The target is a response regulatory domain-containing protein from an unclassified Bosea.

Target sequence: MSSLVVLVVEDDAMIRMDVVSMIEDAGIEVVEASNADEAILLLESRPEITVVFTDIEMPGSMNGLKLAFAVRDRWPPVTIIIASGRIRPQPDEMPTDVTFLRKPYSEASVMEAVRRAA

Starting antibody Fv, with the heavy chain (HC) and light chain (LC) each numbered sequentially: VH: QVQLQQSGPGLVKPSQTLSLTCAISGDSITSENVYWNWIRQSPSRGLEWLGRIKYLGLFANDYALSVKSRITINPDTSKNQFSLQLNSVTPEDTAVYYCARVYETKTSEDTIWGQGTLVTVSS VL: DIQMTQSPSSLSASVGDRVTITCRASQTIYSKLAWYQQKPGKAPKLLIYAASNLASGVPSRFSGSGSGTDFTLTISSLQPEDFATYYCQQDYVGSTFGQGTKVEIK

Every structure and binding outcome here is a computed prediction, and none comes from a measurement.

## Trial 1: LC Y92N

LC Tyr92, in CDR-L3, rests against the target's Ile15, Lys103 and Pro104. If you make Y92N, predicted binding falls sharply compared with the parent sequence, meaning the best design so far and here the starting antibody.

The variant has no reliable modelled pose, so its contacts are unknown. Asparagine is small and polar, and probably cannot cover the nonpolar surface that isoleucine, proline and the stem of lysine offer to an aromatic ring. Tyr92 stays.

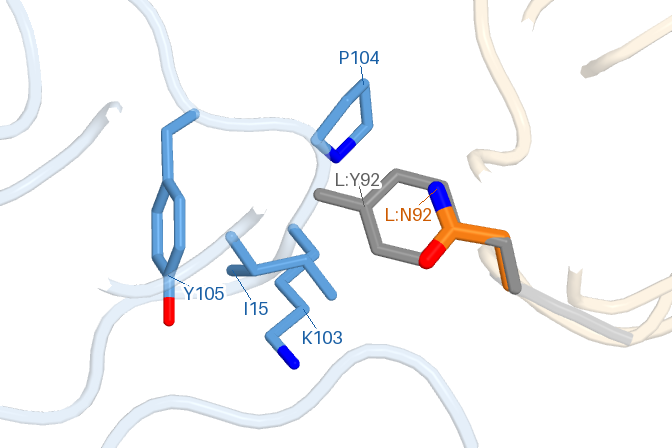
LC Y92N, overlaid on the parent pose near target Ile15, Lys103 and Pro104, with the old side chain gray, the new one orange and target residues blue. Throughout, dashed lines are the polar contacts of just the one model drawn; only those that persist from model to model count as bonds in the text.

## Trial 2: LC V93N

The neighboring LC Val93 also lies against target Lys103 and Pro104. Introducing V93N is predicted to lower binding greatly.

Again the complex cannot be modelled with confidence. Asparagine is close to valine in size, which suggests that this patch needs nonpolar character as well as bulk. The parent sequence is unchanged.

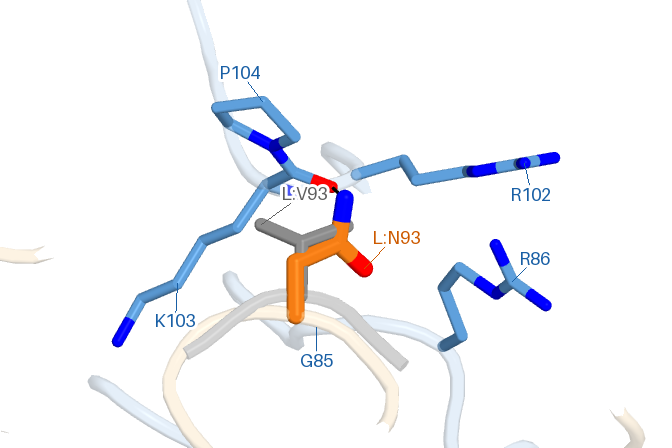
LC V93N with target Arg102, Lys103 and Pro104.

## Trial 3: HC L58W + LC G94S

HC Leu58, in CDR-H2, contacts target Leu65 and Glu93, while LC Gly94 forms a backbone-to-backbone hydrogen bond with target Gly85. Should L58W + G94S be adopted, the target is expected to be held far more weakly.

No dependable pose emerges. Tryptophan may be too bulky, or serine may disturb a backbone shape that glycine adopts easily. The trial cannot separate these possibilities, and neither replacement is kept.

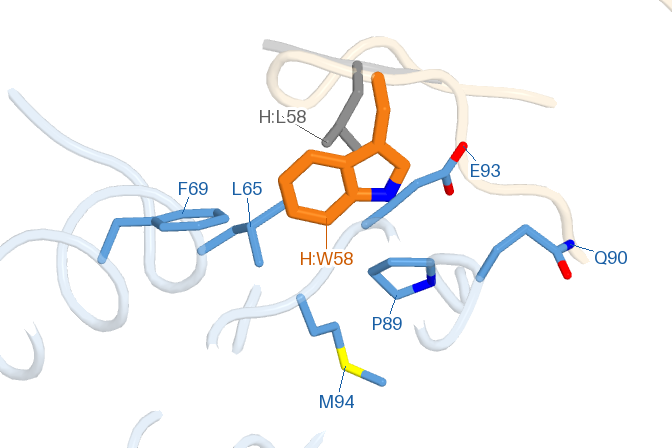
HC L58W, overlaid on the parent pose near target Leu65, Pro89 and Glu93.

## Trial 4: HC Y35L

HC Tyr35, in CDR-H1, hydrogen-bonds to target Glu57 and Arg86 and presses against both of them and Ile87. The Y35L variant is predicted to engage the target far more strongly than the parent sequence does.

Leu35 only grazes those residues, but CDR-H2 makes new contacts. HC Arg52 meets target Ile87, and HC Leu56 gains a backbone hydrogen bond to target Asn63, although HC Lys54 also approaches the similarly charged target Arg86. Removing the ring may let the neighboring loop settle better, so even a residue rich in contacts can be worth testing. Y35L joins the parent sequence.

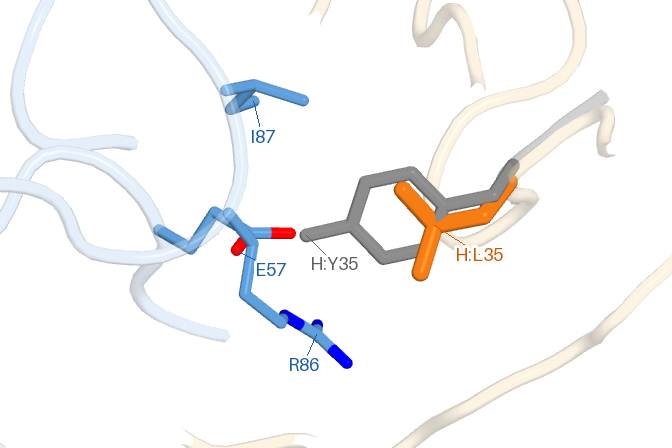
HC Y35L with target Glu57, Arg86 and Ile87.

## Trial 5: HC N61Y

HC Asn61, in CDR-H2, shares a backbone-to-backbone hydrogen bond with target Arg88. With N61Y on the binder, predicted binding is about level with the parent sequence.

Tyr61 keeps that bond, and HC Asp62 comes into contact with target Ile87. A bond between main-chain atoms needs no particular side chain, which likely explains the tolerance. The replacement is not taken up here.

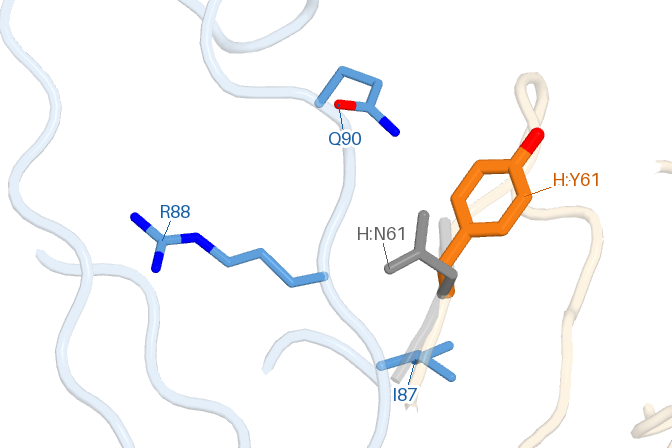
HC N61Y with target Ile87, Arg88 and Gln90.

## Trial 6: HC K106S

HC Lys106, in CDR-H3, only brushes target Pro59. If you make K106S, computed binding goes down.

Ser106 makes no lasting contact. Elsewhere, HC Ala60 loses touch with target Arg88 and the like-charged HC Lys68 approaches that arginine, while LC Gln27 reaches target Pro104 and HC Glu104 leaves target Glu57. These mixed shifts do not clearly explain the loss, though lysine's charge may suit the acidic target residues nearby. Lys106 is retained.

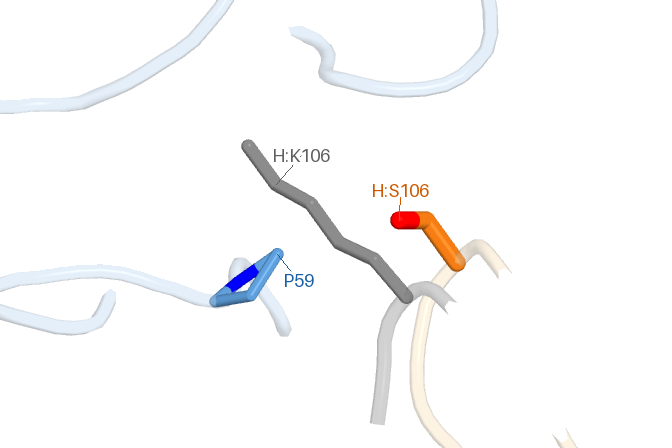
HC K106S with target Pro59.

## Trial 7: HC L58F

HC Leu58 still sits against target Leu65 and Glu93. Introducing L58F is predicted to lower binding.

Phe58 keeps those contacts and adds target Pro89. However, nearby HC Leu56 loses its contacts with target Ile56 and Asn63, including the backbone hydrogen bond. The larger ring seems to gain its extra surface by displacing a useful part of the same loop, and it is not kept.

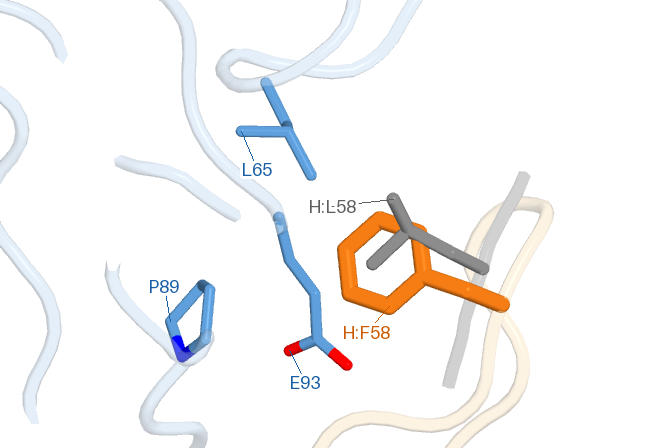
HC L58F with target Leu65, Pro89 and Glu93.

## Trial 8: HC L58V

The same HC Leu58, beside target Leu65 and Glu93, now becomes valine. Should L58V be adopted, the target is expected to be held more tightly.

Val58 touches only Glu93, so added contact does not account for the gain. Together with the phenylalanine and tryptophan variants, this suggests that space is limited and a compact side chain lets CDR-H2 sit more comfortably. L58V is carried forward alongside Y35L.

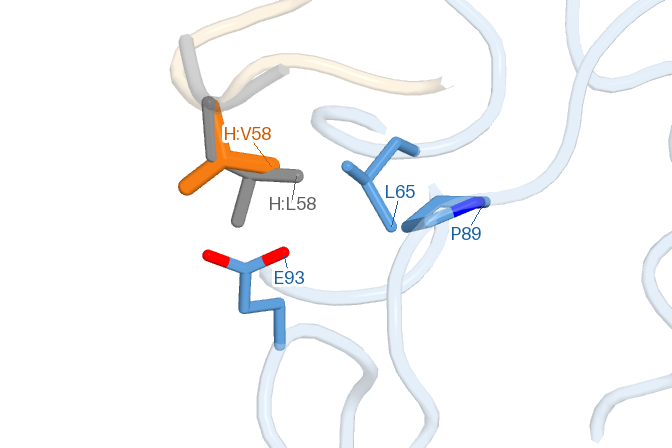
HC L58V with target Leu65, Pro89 and Glu93.

## Trial 9: HC K54A

HC Lys54, in CDR-H2, forms a salt bridge with target Glu57, contacts Ile87 and lies close to the positive Arg86. The K54A variant is predicted to engage the target about as strongly as the parent sequence does.

Ala54 still touches Ile87, and HC Arg52 now leans on target Arg86. Removing the charge takes away both an attraction and a repulsion, which may roughly cancel. The parent sequence keeps Lys54.

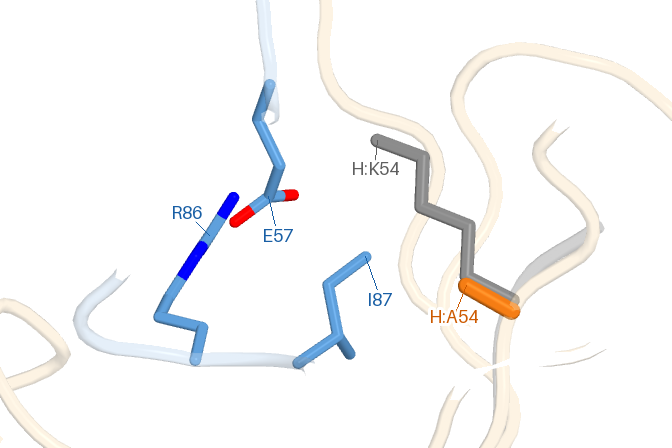
HC K54A with target Glu57, Arg86 and Ile87.

## Trial 10: HC R52K + E104R

HC Arg52, in CDR-H2, contacts target Ile87 and sits near the like-charged Arg86. HC Glu104, in CDR-H3, forms a salt bridge with that arginine while lying close to the acidic target Glu57. With R52K + E104R on the binder, predicted binding is down relative to the parent sequence.

Lys52 only skims Glu57 and Ile87, and Arg104 finds no steady partner. HC Leu56 also loses target Ile87, and HC Asp62 loses its salt bridge with target Arg102, although HC Leu65 and LC Val93 gain contact with Arg86. Reversing a charge that paired with Arg86 is a plausible cause, but neither replacement is tested alone. Both are dropped.

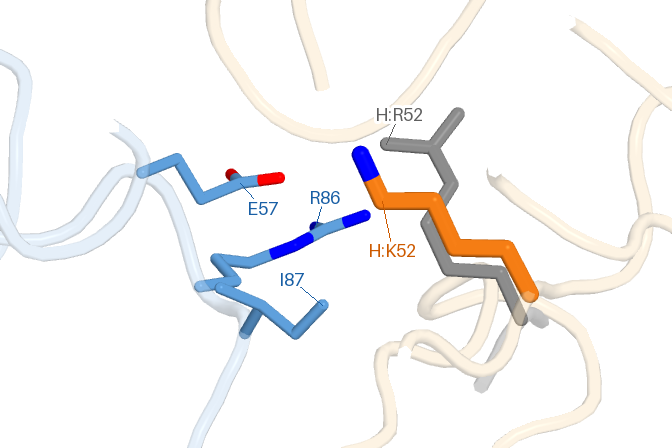
HC R52K with target Glu57, Arg86 and Ile87.

## Trial 11: HC L56I + N61Y

HC Leu56 nestles against target Ile56, Asn63 and Ile87, with a backbone hydrogen bond to Asn63. HC Asn61 has its backbone bond to target Arg88. If you make L56I + N61Y, predicted binding goes up.

Both hydrogen bonds survive. The new HC isoleucine lies against target Ile56, Leu65 and Ile87, while HC Arg52 loses contact with Ile87. Isoleucine's different branching may fit this hydrophobic cluster better. N61Y alone was neutral, which points toward L56I, but that test preceded L58V and a joint effect remains possible. Both replacements enter the parent sequence.

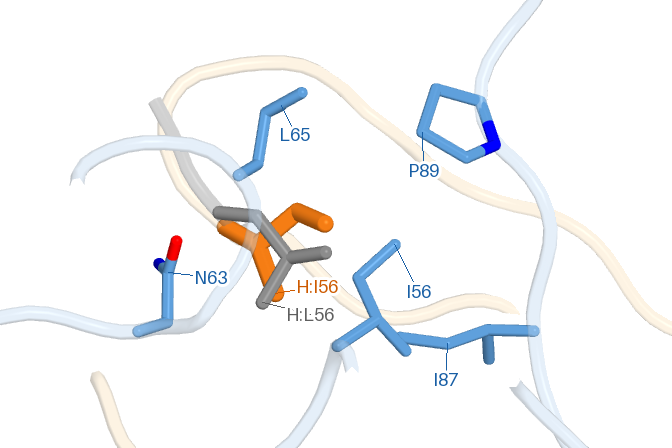
HC L56I with target Ile56, Asn63, Leu65 and Ile87.

## Trial 12: HC Y61F

HC Tyr61 now provides the backbone hydrogen bond to target Arg88. Introducing Y61F is predicted to leave binding essentially intact.

Phe61 makes the same bond, so the tyrosine hydroxyl appears dispensable. The similar behavior of asparagine, tyrosine and phenylalanine fits a position that works through its main chain. Tyr61 stays.

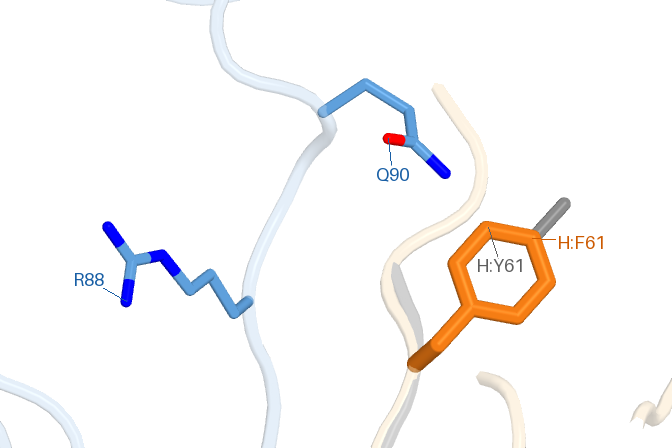
HC Y61F with target Arg88 and Gln90.

## Trial 13: LC K32Y

LC Lys32, in CDR-L1, forms a salt bridge with target Asp12. Should K32Y be adopted, the target is expected to be held much more weakly.

Tyr32 touches target Ile15, but the salt bridge is gone. HC Lys106, which in this parent sequence hydrogen-bonds to the backbone of target Asp11, loses that bond and rests on Pro59, while LC Gln27 gains contact with target Pro104. Nonpolar contact apparently cannot replace a positive charge at this acidic loop. Lys32 is retained.

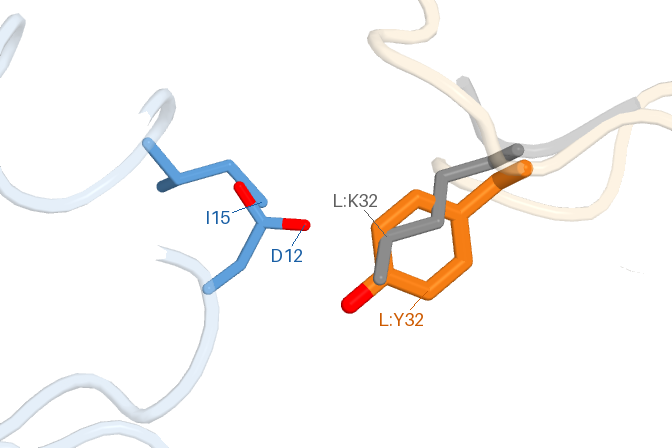
LC K32Y with target Asp12 and Ile15.

## Trial 14: HC A60F + LC K32F

HC Ala60, in CDR-H2, fits against target Ile87, Arg88 and Pro89, and LC Lys32 pairs with target Asp12. The A60F + K32F variant is predicted to engage the target far less strongly than the parent sequence does.

Its pose is too uncertain to reveal contacts. Given the K32Y result, losing the lysine may be enough to explain the drop. Phenylalanine could also crowd the snug site of Ala60, but that effect is not isolated. Neither replacement is kept.

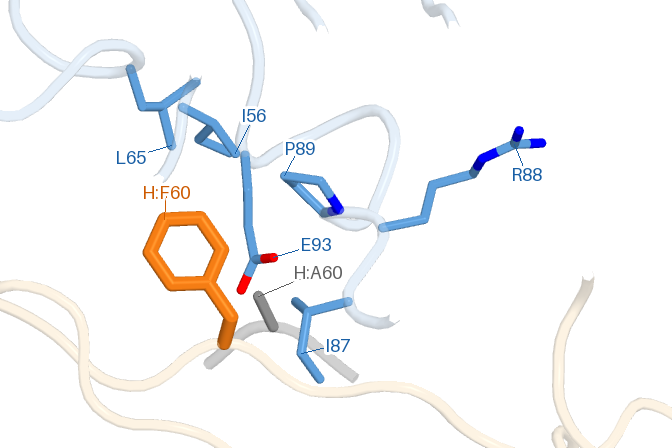
HC A60F with target Ile87, Arg88 and Pro89.

## Trial 15: LC Q27V + Y30V

In CDR-L1, LC Gln27 lightly touches target Pro104. LC Tyr30 lies along target Met14, Ile15 and Asp18 and hydrogen-bonds to Asp18. With Q27V + Y30V on the binder, predicted binding is far below that of the parent sequence.

Val27 has no persistent contact, and Val30 reaches only Ile15. LC Tyr92 also loses target Lys103 and Pro104, though HC Tyr61 gains target Gln90. Losing the ring and hydroxyl of Tyr30 seems the likelier cause, but the pair cannot be separated. The parent sequence stands.

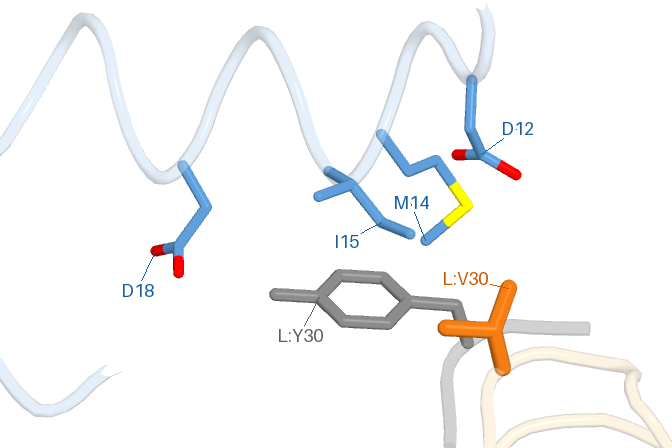
LC Y30V with target Met14, Ile15 and Asp18.

## The resulting design

The best design, from trial 11, carries HC Y35L + L56I + L58V + N61Y and an unchanged LC. Its interface is modelled with confidence, and it is predicted to bind far more strongly than the starting antibody.

Final sequence: VH: QVQLQQSGPGLVKPSQTLSLTCAISGDSITSENVLWNWIRQSPSRGLEWLGRIKYIGVFAYDYALSVKSRITINPDTSKNQFSLQLNSVTPEDTAVYYCARVYETKTSEDTIWGQGTLVTVSS VL: DIQMTQSPSSLSASVGDRVTITCRASQTIYSKLAWYQQKPGKAPKLLIYAASNLASGVPSRFSGSGSGTDFTLTISSLQPEDFATYYCQQDYVGSTFGQGTKVEIK

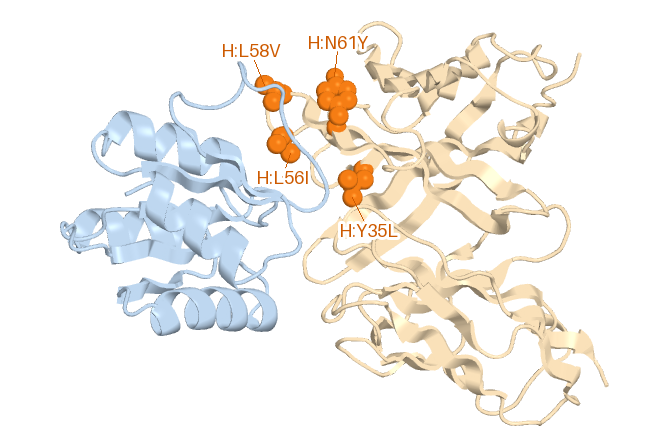
The whole final complex, with the target pale blue, the binder pale orange and side chains that differ from the start shown as orange spheres.

On the LC, the predictions favor aromatic and nonpolar cover for the target's Met14, Ile15, Lys103 and Pro104, supplied by Tyr30, Tyr92 and Val93, with Gly94 bonding to the target backbone at Gly85. They also favor complementary charges. LC Lys32 and HC Lys106 pair with target Asp12 and Asp11, LC Asp91 and HC Glu104 with target Arg86, and HC Asp62 with target Arg102, though these acidic binder residues are not tested individually.

On the HC, the predictions favor modest aliphatic side chains: leucine at 35, valine at 58, and probably isoleucine at 56 against target Ile56, Leu65 and Ile87. Ala60 sits close against the target's Ile87 to Pro89 stretch, while positions 54 and 61 tolerate the alternatives tried. The changes they disfavor are aromatic bulk at HC 58, small polar residues at LC 92 and 93, and loss of the lysines facing the target's acidic loop.